Designing a minibinder against the CinA N-terminal domain

A methionine at the end of a helix offers its flexible, nonpolar side chain at one edge of the binding site on our target, the N-terminal domain of CinA protein (COG1058) from Bacillota.

Target sequence: MRAEIIAVGTELLLGQIVNTNAQYLSRQLASMGIDVYYQTVVGDNMDRLQEALRLSSSRADIVLLSGGLGPTQDDLTKDALASFLGRSIHIDRIAMDRIERFFMDRGVVMTENNRRQALAVEGGTPLPNETGLAVGNAITHEDTHYIVLPGPPKELIPMFEQEAKHGCYSMY

Starting minibinder, 64 residues: GVEDLPKTPEGRMLGFVLYLNAMHLEQLYAAGDRADPAEVRRAERSYQKWARKVDRFLARVAAQ

Backbone model:
């Protein structure tokens, strides 16, 4: 069983922050006996994201993507994955309700770009975000498992641990 | 038939991978008529492959 990590963010490429997510995910995968031979850092660019996905999908069983799930136009990870898989993208209603409640509780009108944090890939499973707004995604396509995680460690770590906890045989 | 897998590296890997395969099947079944029947059959075979790996692992652990 092989996994690869694709960390998305221009700040990572510029060395402005340390890629602590790749360290955390690699330690978790090692504790599962899952081999990691490649880690990729890629900027917020559609073509480069899709090239990273093409390479990782050719040589890994599990592809973990971290970052690029925020509300800005540079947050492209879900768009890039959907395009790469030939799938549409839609608003996850549960995630959207959480975002709407967050802005309502603050008495602030939600801007349209914040809806992007509720985007989900067609045929995937939304991953709840308990500490932030951006919904994660898990999609399996042609025997490759894609797991899309938010960039902030405080959001990524609980989301991944929730999915790794499902190591119970009771899925029936 | 529900049992927790041992929290060894192999047990955690098998549990996680079986879970990912089960999630994929749930996605395909939820798609109904939109799912490619060949993809559904392939995903069912993959799930059963990993379920057999779990069963063999549990048998080895029980023999100790």
């Amino acid at each position: 069983m092989r996994a690869e990590i694709i960390a998305v963010g221009t700040e990572l490429l510029l060395g402005q922050i340390v890629n602590t997510n790749a360290q955390y995910l690699s330690r978790q995968l090692a504790s599962m006996g899952i081999d990691v031979y490649y880690q990729t850092v890629v900027g917020d660019n559609m073509d480069r994201l899709q090239e990273a996905l093409r390479l990782s999908s050719s040589r890994a069983d599990i592809v973990l993507l971290s970052g690029g799930l925020g509300p800005t136009q540079d947050d492209l990870t879900k768009d890039a994955l959907a395009s790469f898989l030939g799938r549409s993208i839609h608003i996850d209603r549960i995630a959207m309700d959480r975002i709407e409640r967050f802005f309502m509780d603050r008495g602030v009108v939600m801007t349209e770009n914040n809806r992007r944090q509720a985007l989900a890939v067609e045929g995937g499973t939304p991953l709840p975000n308990e500490t932030g707004l951006a919904v994660g995604n898990a999609i399996t396509h042609e025997d490759t498992h894609y797991i899309v995680l938010p960039g902030p460690p405080k959001e990524l770590i609980p989301m991944f641990e929730q999915e790794a906890k499902h190591g119970c045989y009771s899925m029936y | 038939g529900v049992e927790d897998l041992p929290k060894t590296p192999e047990g955690r890997m098998l549990g996680f991978v079986l879970y990912l395969n089960a999630m994929h099947l749930e996605q395909l079944y939820a798609a109904g008529d939109r799912a490619d029947p060949a993809e559904v059959r392939r995903a069912e075979r993959s799930y059963q492959k990993w379920a057999r790996k779990v069963d063999r692992f549990l048998a080895r652990v029980a023999a100790q």

That methionine is target M32, and binder residues R12, M13 and F16 gather around it. They belong to the binder's second helix, which lies across the site, with the third helix alongside. Each mutant is made from, and compared with, the best design so far, called the template. All structures and effects on binding come from a structure prediction model, so they are presumably sensible estimates, but none is measured.

Mutant 1. G15->A, in the second helix, is a predicted gain. Glycine only grazes target H166 and G167, whereas alanine rests its methyl group against G167. Closer packing and alanine's preference for helices probably outweigh the loss of binder A22's contact with target M171. This becomes the template.

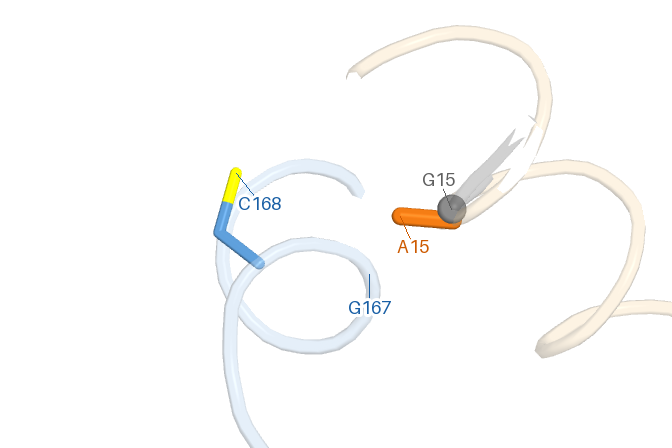
G15->A beside target G167 and C168, with the old side chain gray, the new one orange and target residues blue. Throughout, dashed lines are the polar contacts of just the one model drawn; the description keeps to bonds found in a majority of the models.

Mutant 2. N21->D with A51->R ranks about level with the template, which stays. Position 21, in the second helix, only brushes target H145 as either residue, and the new third-helix arginine scarcely reaches target Y172. Both positions seem peripheral.

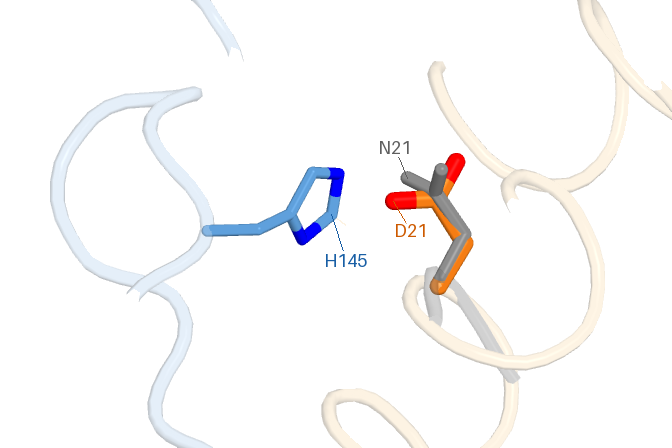
N21->D beside target H145.

Mutant 3. R12->K, A22->V and E39->Q together give a large predicted loss. Lysine still lies against target M32 but lacks arginine's hydrogen bond to target S31, and binder L20 parts from target I62. Positions 22 and 39 hardly engage the target before or after, so suspicion falls on the lysine, although its effect is not isolated.

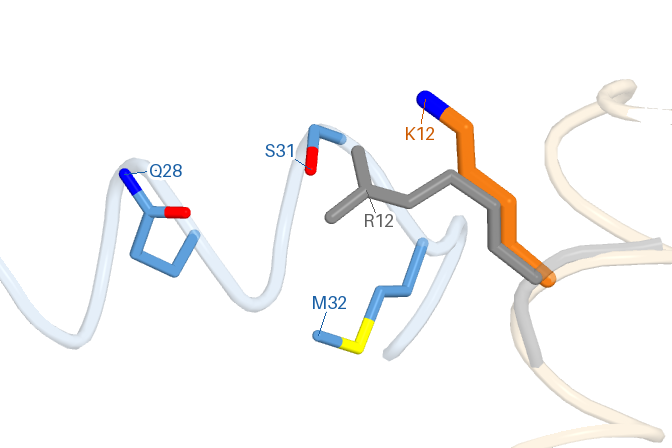
R12->K with target Q28, S31 and M32.

Mutant 4. F16->L, Y19->M and M23->R are predicted to weaken binding greatly. In the template's second helix, F16 covers target M32, I34 and I62, Y19 hydrogen-bonds to target E163, and M23 lies on target T125 and A138. The mutant cannot be placed reliably. Removing aromatic rings while putting a charge on an uncharged patch plausibly undoes the central packing.

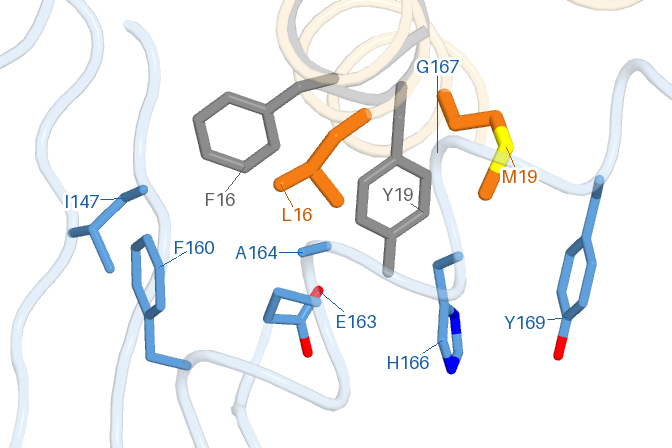
F16->L and Y19->M near target I147, F160, E163, A164 and G167.

Mutant 5. P9->H with N21->T leaves predicted binding essentially unchanged. At the start of the second helix, histidine extends proline's contact with target M32 to S31 and G33, while threonine remains marginal at target H145. The binder shifts, bringing its V2 and L18 onto target Y172. Added contacts need not mean an advantage, and neither mutation is kept.

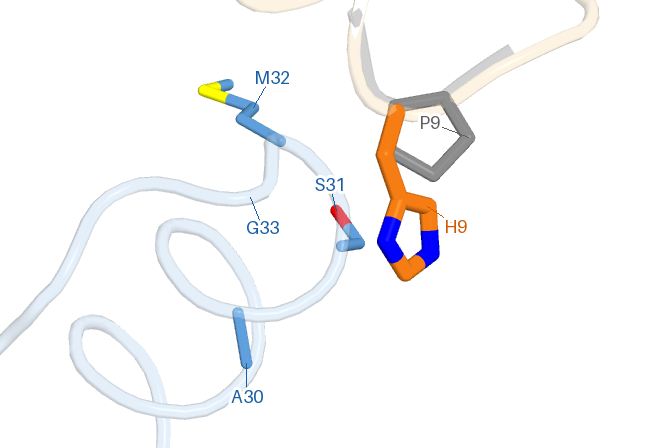
P9->H beside target A30, S31, M32 and G33.

Mutant 6. L20->N alone makes a much poorer predicted binder. Leucine, midway along the second helix, nestles against I62, H145 and I147 on the target's strands. With asparagine, no dependable binding arrangement emerges. The side chains are similar in size, so the likely cost is burying a polar amide against a largely hydrophobic surface.

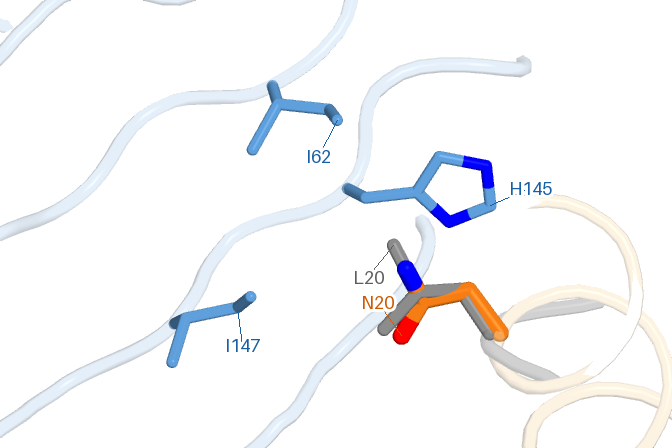
L20->N overlaid on the template's pose, with target I62, H145 and I147.

Mutant 7. L20->F with N21->A ranks far lower. Phenylalanine preserves hydrophobicity, yet the binder's placement becomes uncertain. Because position 21 tolerates other substitutions in mutants 2 and 5, the likelier problem is a rigid ring that fits poorly in leucine's space by target I62 and I147.

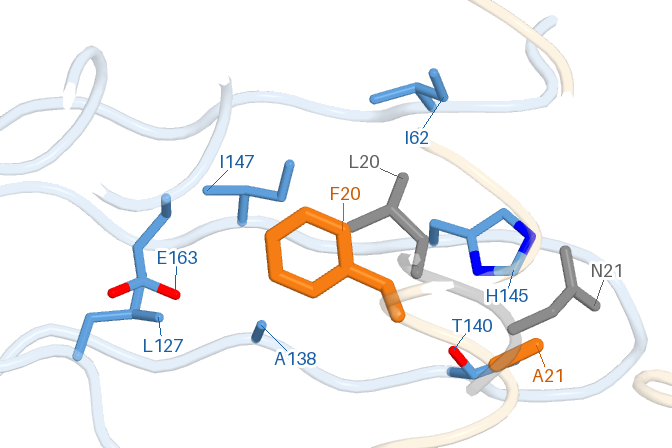
L20->F and N21->A near target I62, T140, H145 and I147.

Mutant 8. Y19->R, L20->Y and N21->Q are expected to reduce affinity sharply. They remove the tyrosine that bonds to target E163 and put a bulky, polar-tipped ring where leucine meets the target's strands. The modelled complex is too uncertain to interpret, but the outcome fits a need for both the shape and the hydrophobicity of leucine.

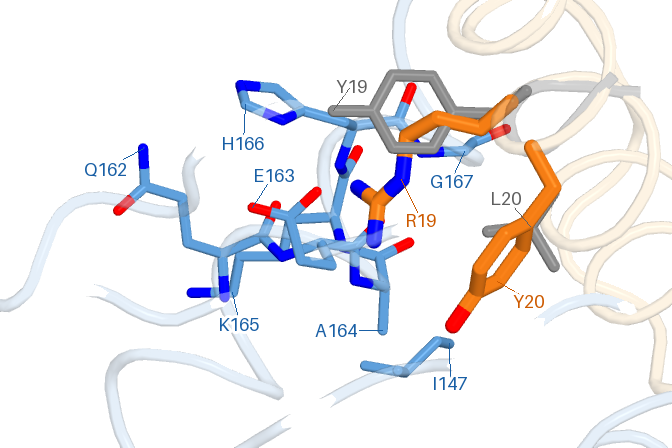
L20->Y and Y19->R overlaid on the template's pose, near target I147, E163 and G167.

Mutant 9. T8->S, H24->R and S46->N are predicted to strengthen binding. In the third helix, asparagine forms a hydrogen bond to target D143, where serine has no lasting contact. R24 retains histidine's packing against target T140 but approaches the like charge of target R87, and loop position 8 stays clear of the target. The binder also shifts, setting its V2 on target Y172 and its P6 on target Y169. Credit cannot be divided, and all three mutations enter the template.

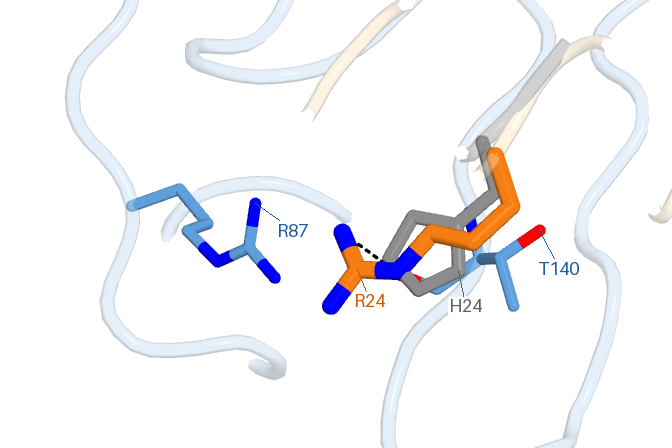
H24->R with target R87 and T140.

Mutant 10. P6->W, A15->L and M23->Q bring a large predicted loss. In the first helix, tryptophan meets target C168 in place of Y169. Leucine reaches beyond target C168 to M171 and Y172, while glutamine trades methionine's packing for a hydrogen bond to target T125. The binder moves and its F16 leaves target M32 and I62, suggesting that the added bulk displaces the central helix.

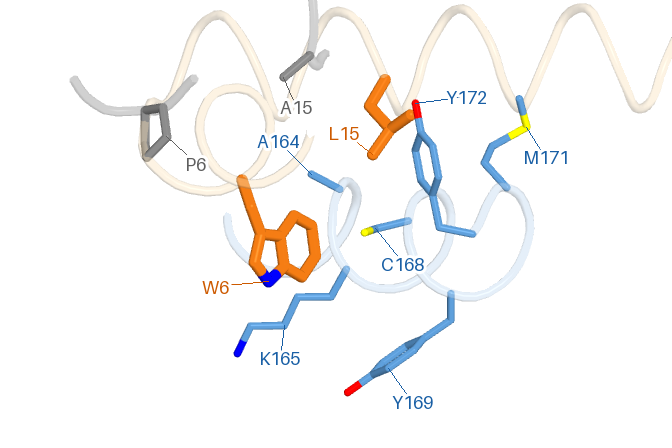
A15->L and P6->W near target C168, Y169, M171 and Y172.

Mutant 11. R24->H with N46->R is expected to enhance affinity. The restored histidine keeps the contact with target T140 without crowding the charge of target R87. R46 lies against target D143, forms a salt bridge with it and hydrogen-bonds to target H145. Binder R42 gives up its own bridge to D143, and binder F16 loses target I62, but better charge matching plausibly compensates. Both mutations are carried forward.

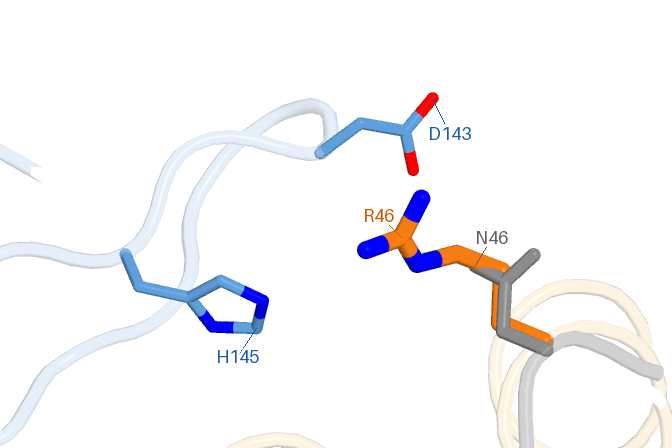
N46->R with target D143 and H145.

Mutant 12. With A15->E, L18->F and M23->W, the design ranks far lower. In the template, A15 sits against target C168 and Y169, L18 against target M171, and M23 against target T125 and A138. No trustworthy placement is found for the mutant. A buried carboxylate or oversized rings could each be responsible.

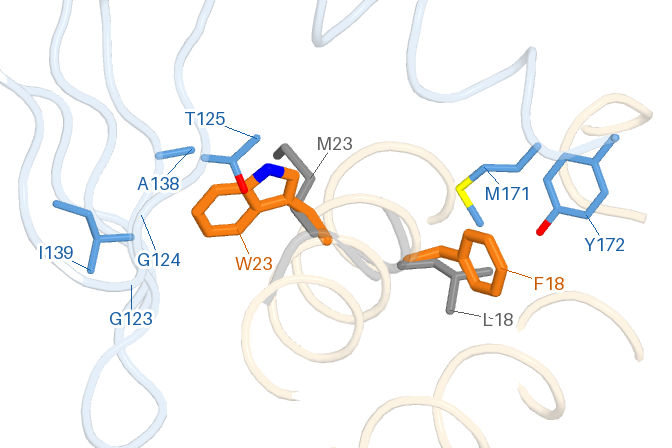
M23->W and L18->F overlaid on the template's pose, near target T125, A138, M171 and Y172.

Mutant 13. P6->V and Q27->F yield a much poorer predicted binder. Valine all but loses proline's contact with target Y169, and binder L5 and A15 also leave that ring. Late in the second helix, glutamine spans target G123, G124 and T125, whereas phenylalanine meets only G123. This glycine-rich stretch may suit a slender polar side chain, though either mutation could explain the loss.

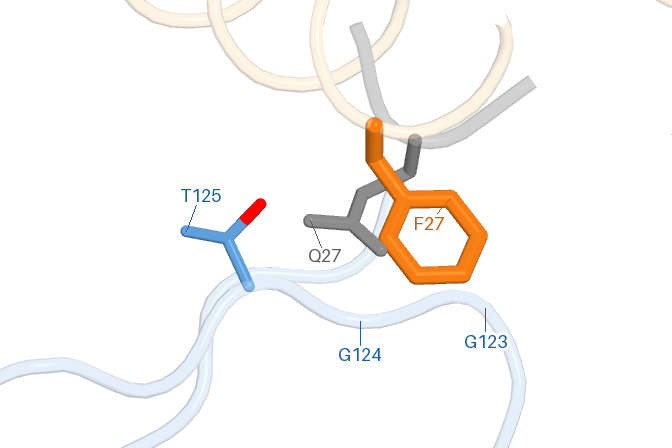
Q27->F beside target G123, G124 and T125.

Mutant 14. R12->A is predicted to weaken binding. Alanine still touches target M32 but cannot make arginine's hydrogen bond to the backbone of target S31, and binder L5 slips off target Y169 and Y172. Arginine probably helps hold this end of the binder in place. The loss is milder than in mutant 3, so the missing bond may explain only part of that result.

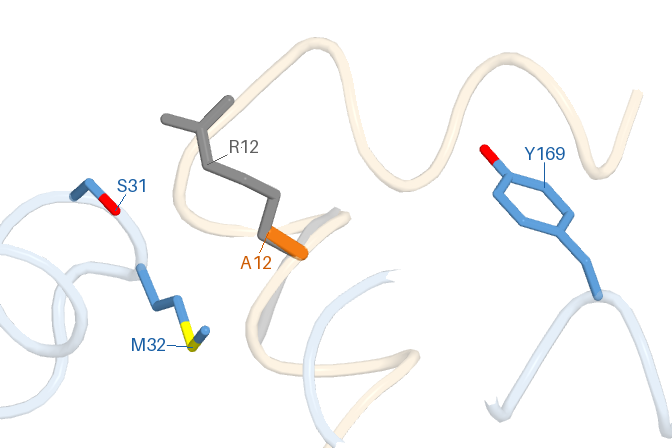
R12->A with target S31, M32 and Y169.

Mutant 15. L5->I, Y19->M and R34->V rank lower as a set. Isoleucine in the first helix loses leucine's hold on target Y169 and Y172. Methionine remains against target E163 and G167, but has no hydroxyl for the hydrogen bond and misses target C168 and M171. Binder loop position 34 has no stable contact either way, making the other two mutations the likelier causes.

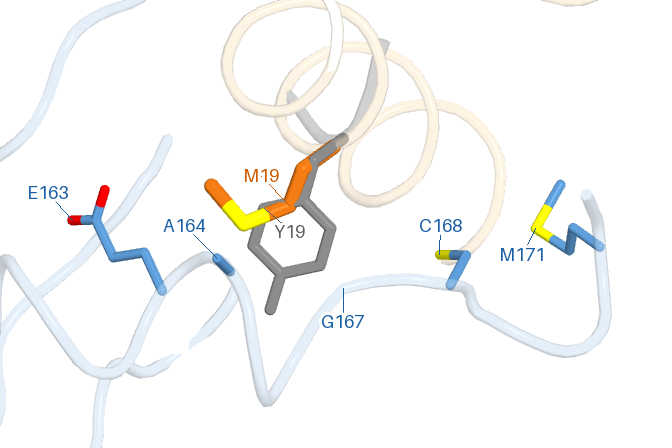
Y19->M near target E163, G167, C168 and M171.

Mutant 16. P6->M with H24->L is expected to reduce affinity greatly. The template's proline rests on target Y169 and its histidine on target T140, while the mutant has no convincing docked position. Proline's rigidity or histidine's polarity may matter, but the contacts cannot say which.

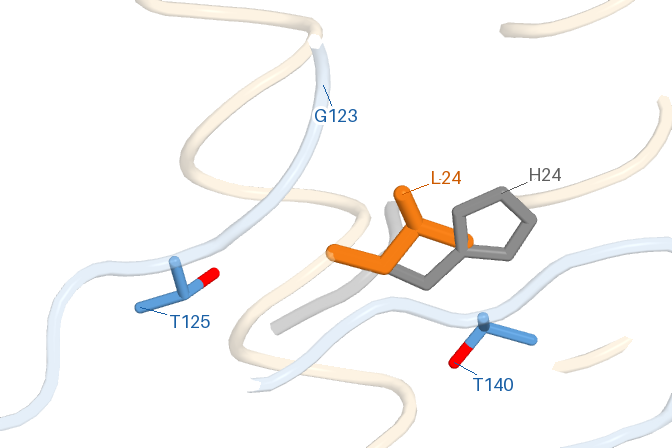
H24->L with target G123, T125 and T140.

Mutant 17. M13->V and W50->Y produce a large predicted loss. M13 reaches from the second helix to target M32 and I34, and W50 from the third to target M1. Where the mutant sits is unclear. Both replacements are smaller and may leave gaps, and valine is also less suited to a helix.

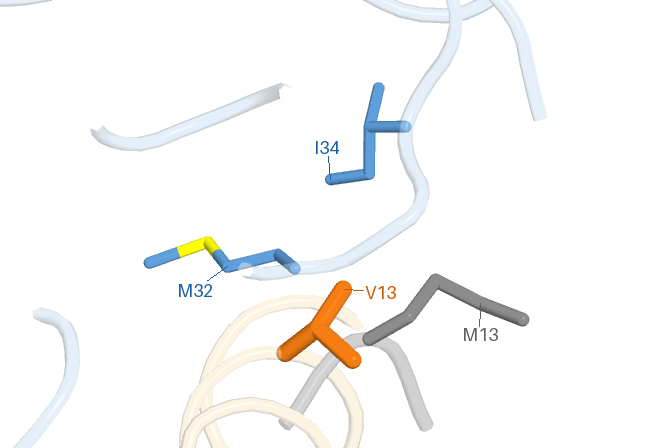
M13->V beside target M32 and I34.

Mutant 18. F16->M, L20->H and V54->I make a far poorer predicted binder. In the template, F16 meets target M32, I147 and A164, L20 sits on the target's strands, and third-helix V54 touches target Y172. The new contacts cannot be read with confidence. Polar histidine at 20 is a reasonable suspect given mutant 6, though the other mutations may contribute.

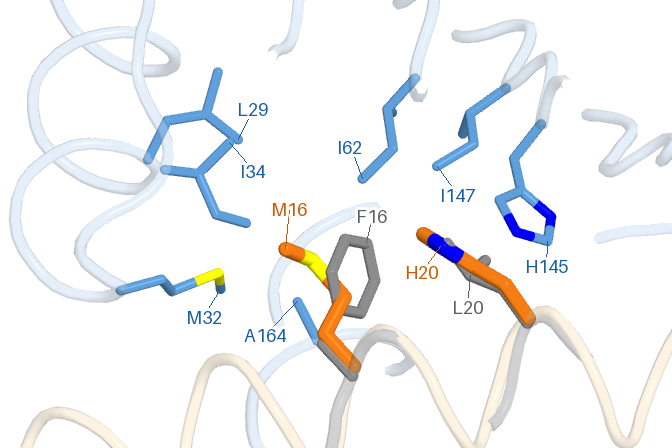
L20->H and F16->M overlaid on the template's pose, near target M32, I62, H145, I147 and A164.

Mutant 19. R46->K is a predicted loss. Lysine keeps the salt bridge to target D143 but loses the packing against it and the hydrogen bond to target H145. Positive charge alone therefore seems unable to replace arginine's flat guanidinium group, which can engage neighbouring residues at once. The template stands.

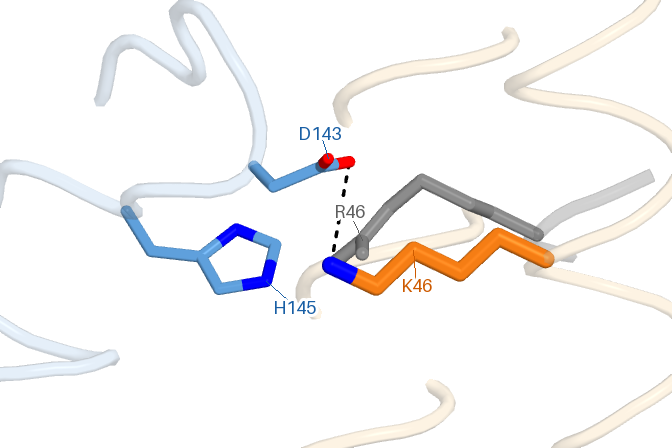
R46->K with target D143 and H145.

The best design overall is mutant 11, which ranks far higher than the start. Its net mutations are T8->S, G15->A and S46->R, although T8->S is never tested alone.

Final sequence: GVEDLPKSPEGRMLAFVLYLNAMHLEQLYAAGDRADPAEVRRAERRYQKWARKVDRFLARVAAQ

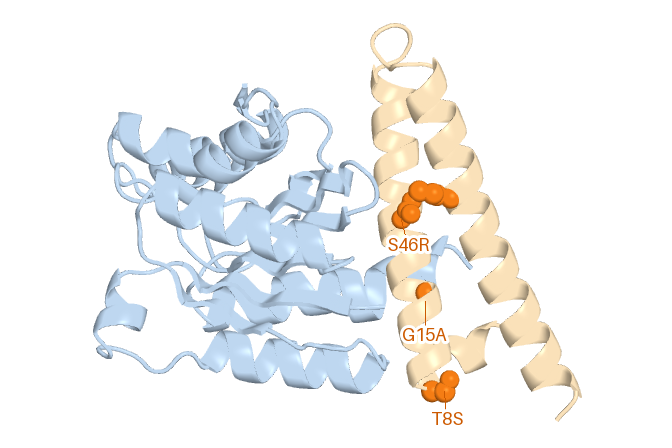
The final complex, with the target pale blue, the binder pale orange and side chains that differ from the start as orange spheres.

The predictions favor a binder that lays a closely fitted, mostly hydrophobic helix across this target. The clearest preference is for leucine at binder position 20, against target I62, H145 and I147. Around it, combined mutations suggest keeping long M13 and aromatic F16 by target M32, Y19 with its hydroxyl on target E163, and flexible M23 over target T125 and A138. At binder position 15, facing the target's last helix, alanine is preferred to glycine.

At the edges, the predictions favor arginine at binder position 12, bonding to target S31, and at 46, engaging target D143 and H145. With less certainty, they support keeping binder L5 and P6 on target Y169, H24 on target T140, Q27 along target G123 to T125, and W50 on target M1. Binder position 21 appears tolerant. The changes to avoid are polar or aromatic residues at 20 and, more tentatively, bulk or charge at 15 and 23 and removal of the rings at 16 and 19.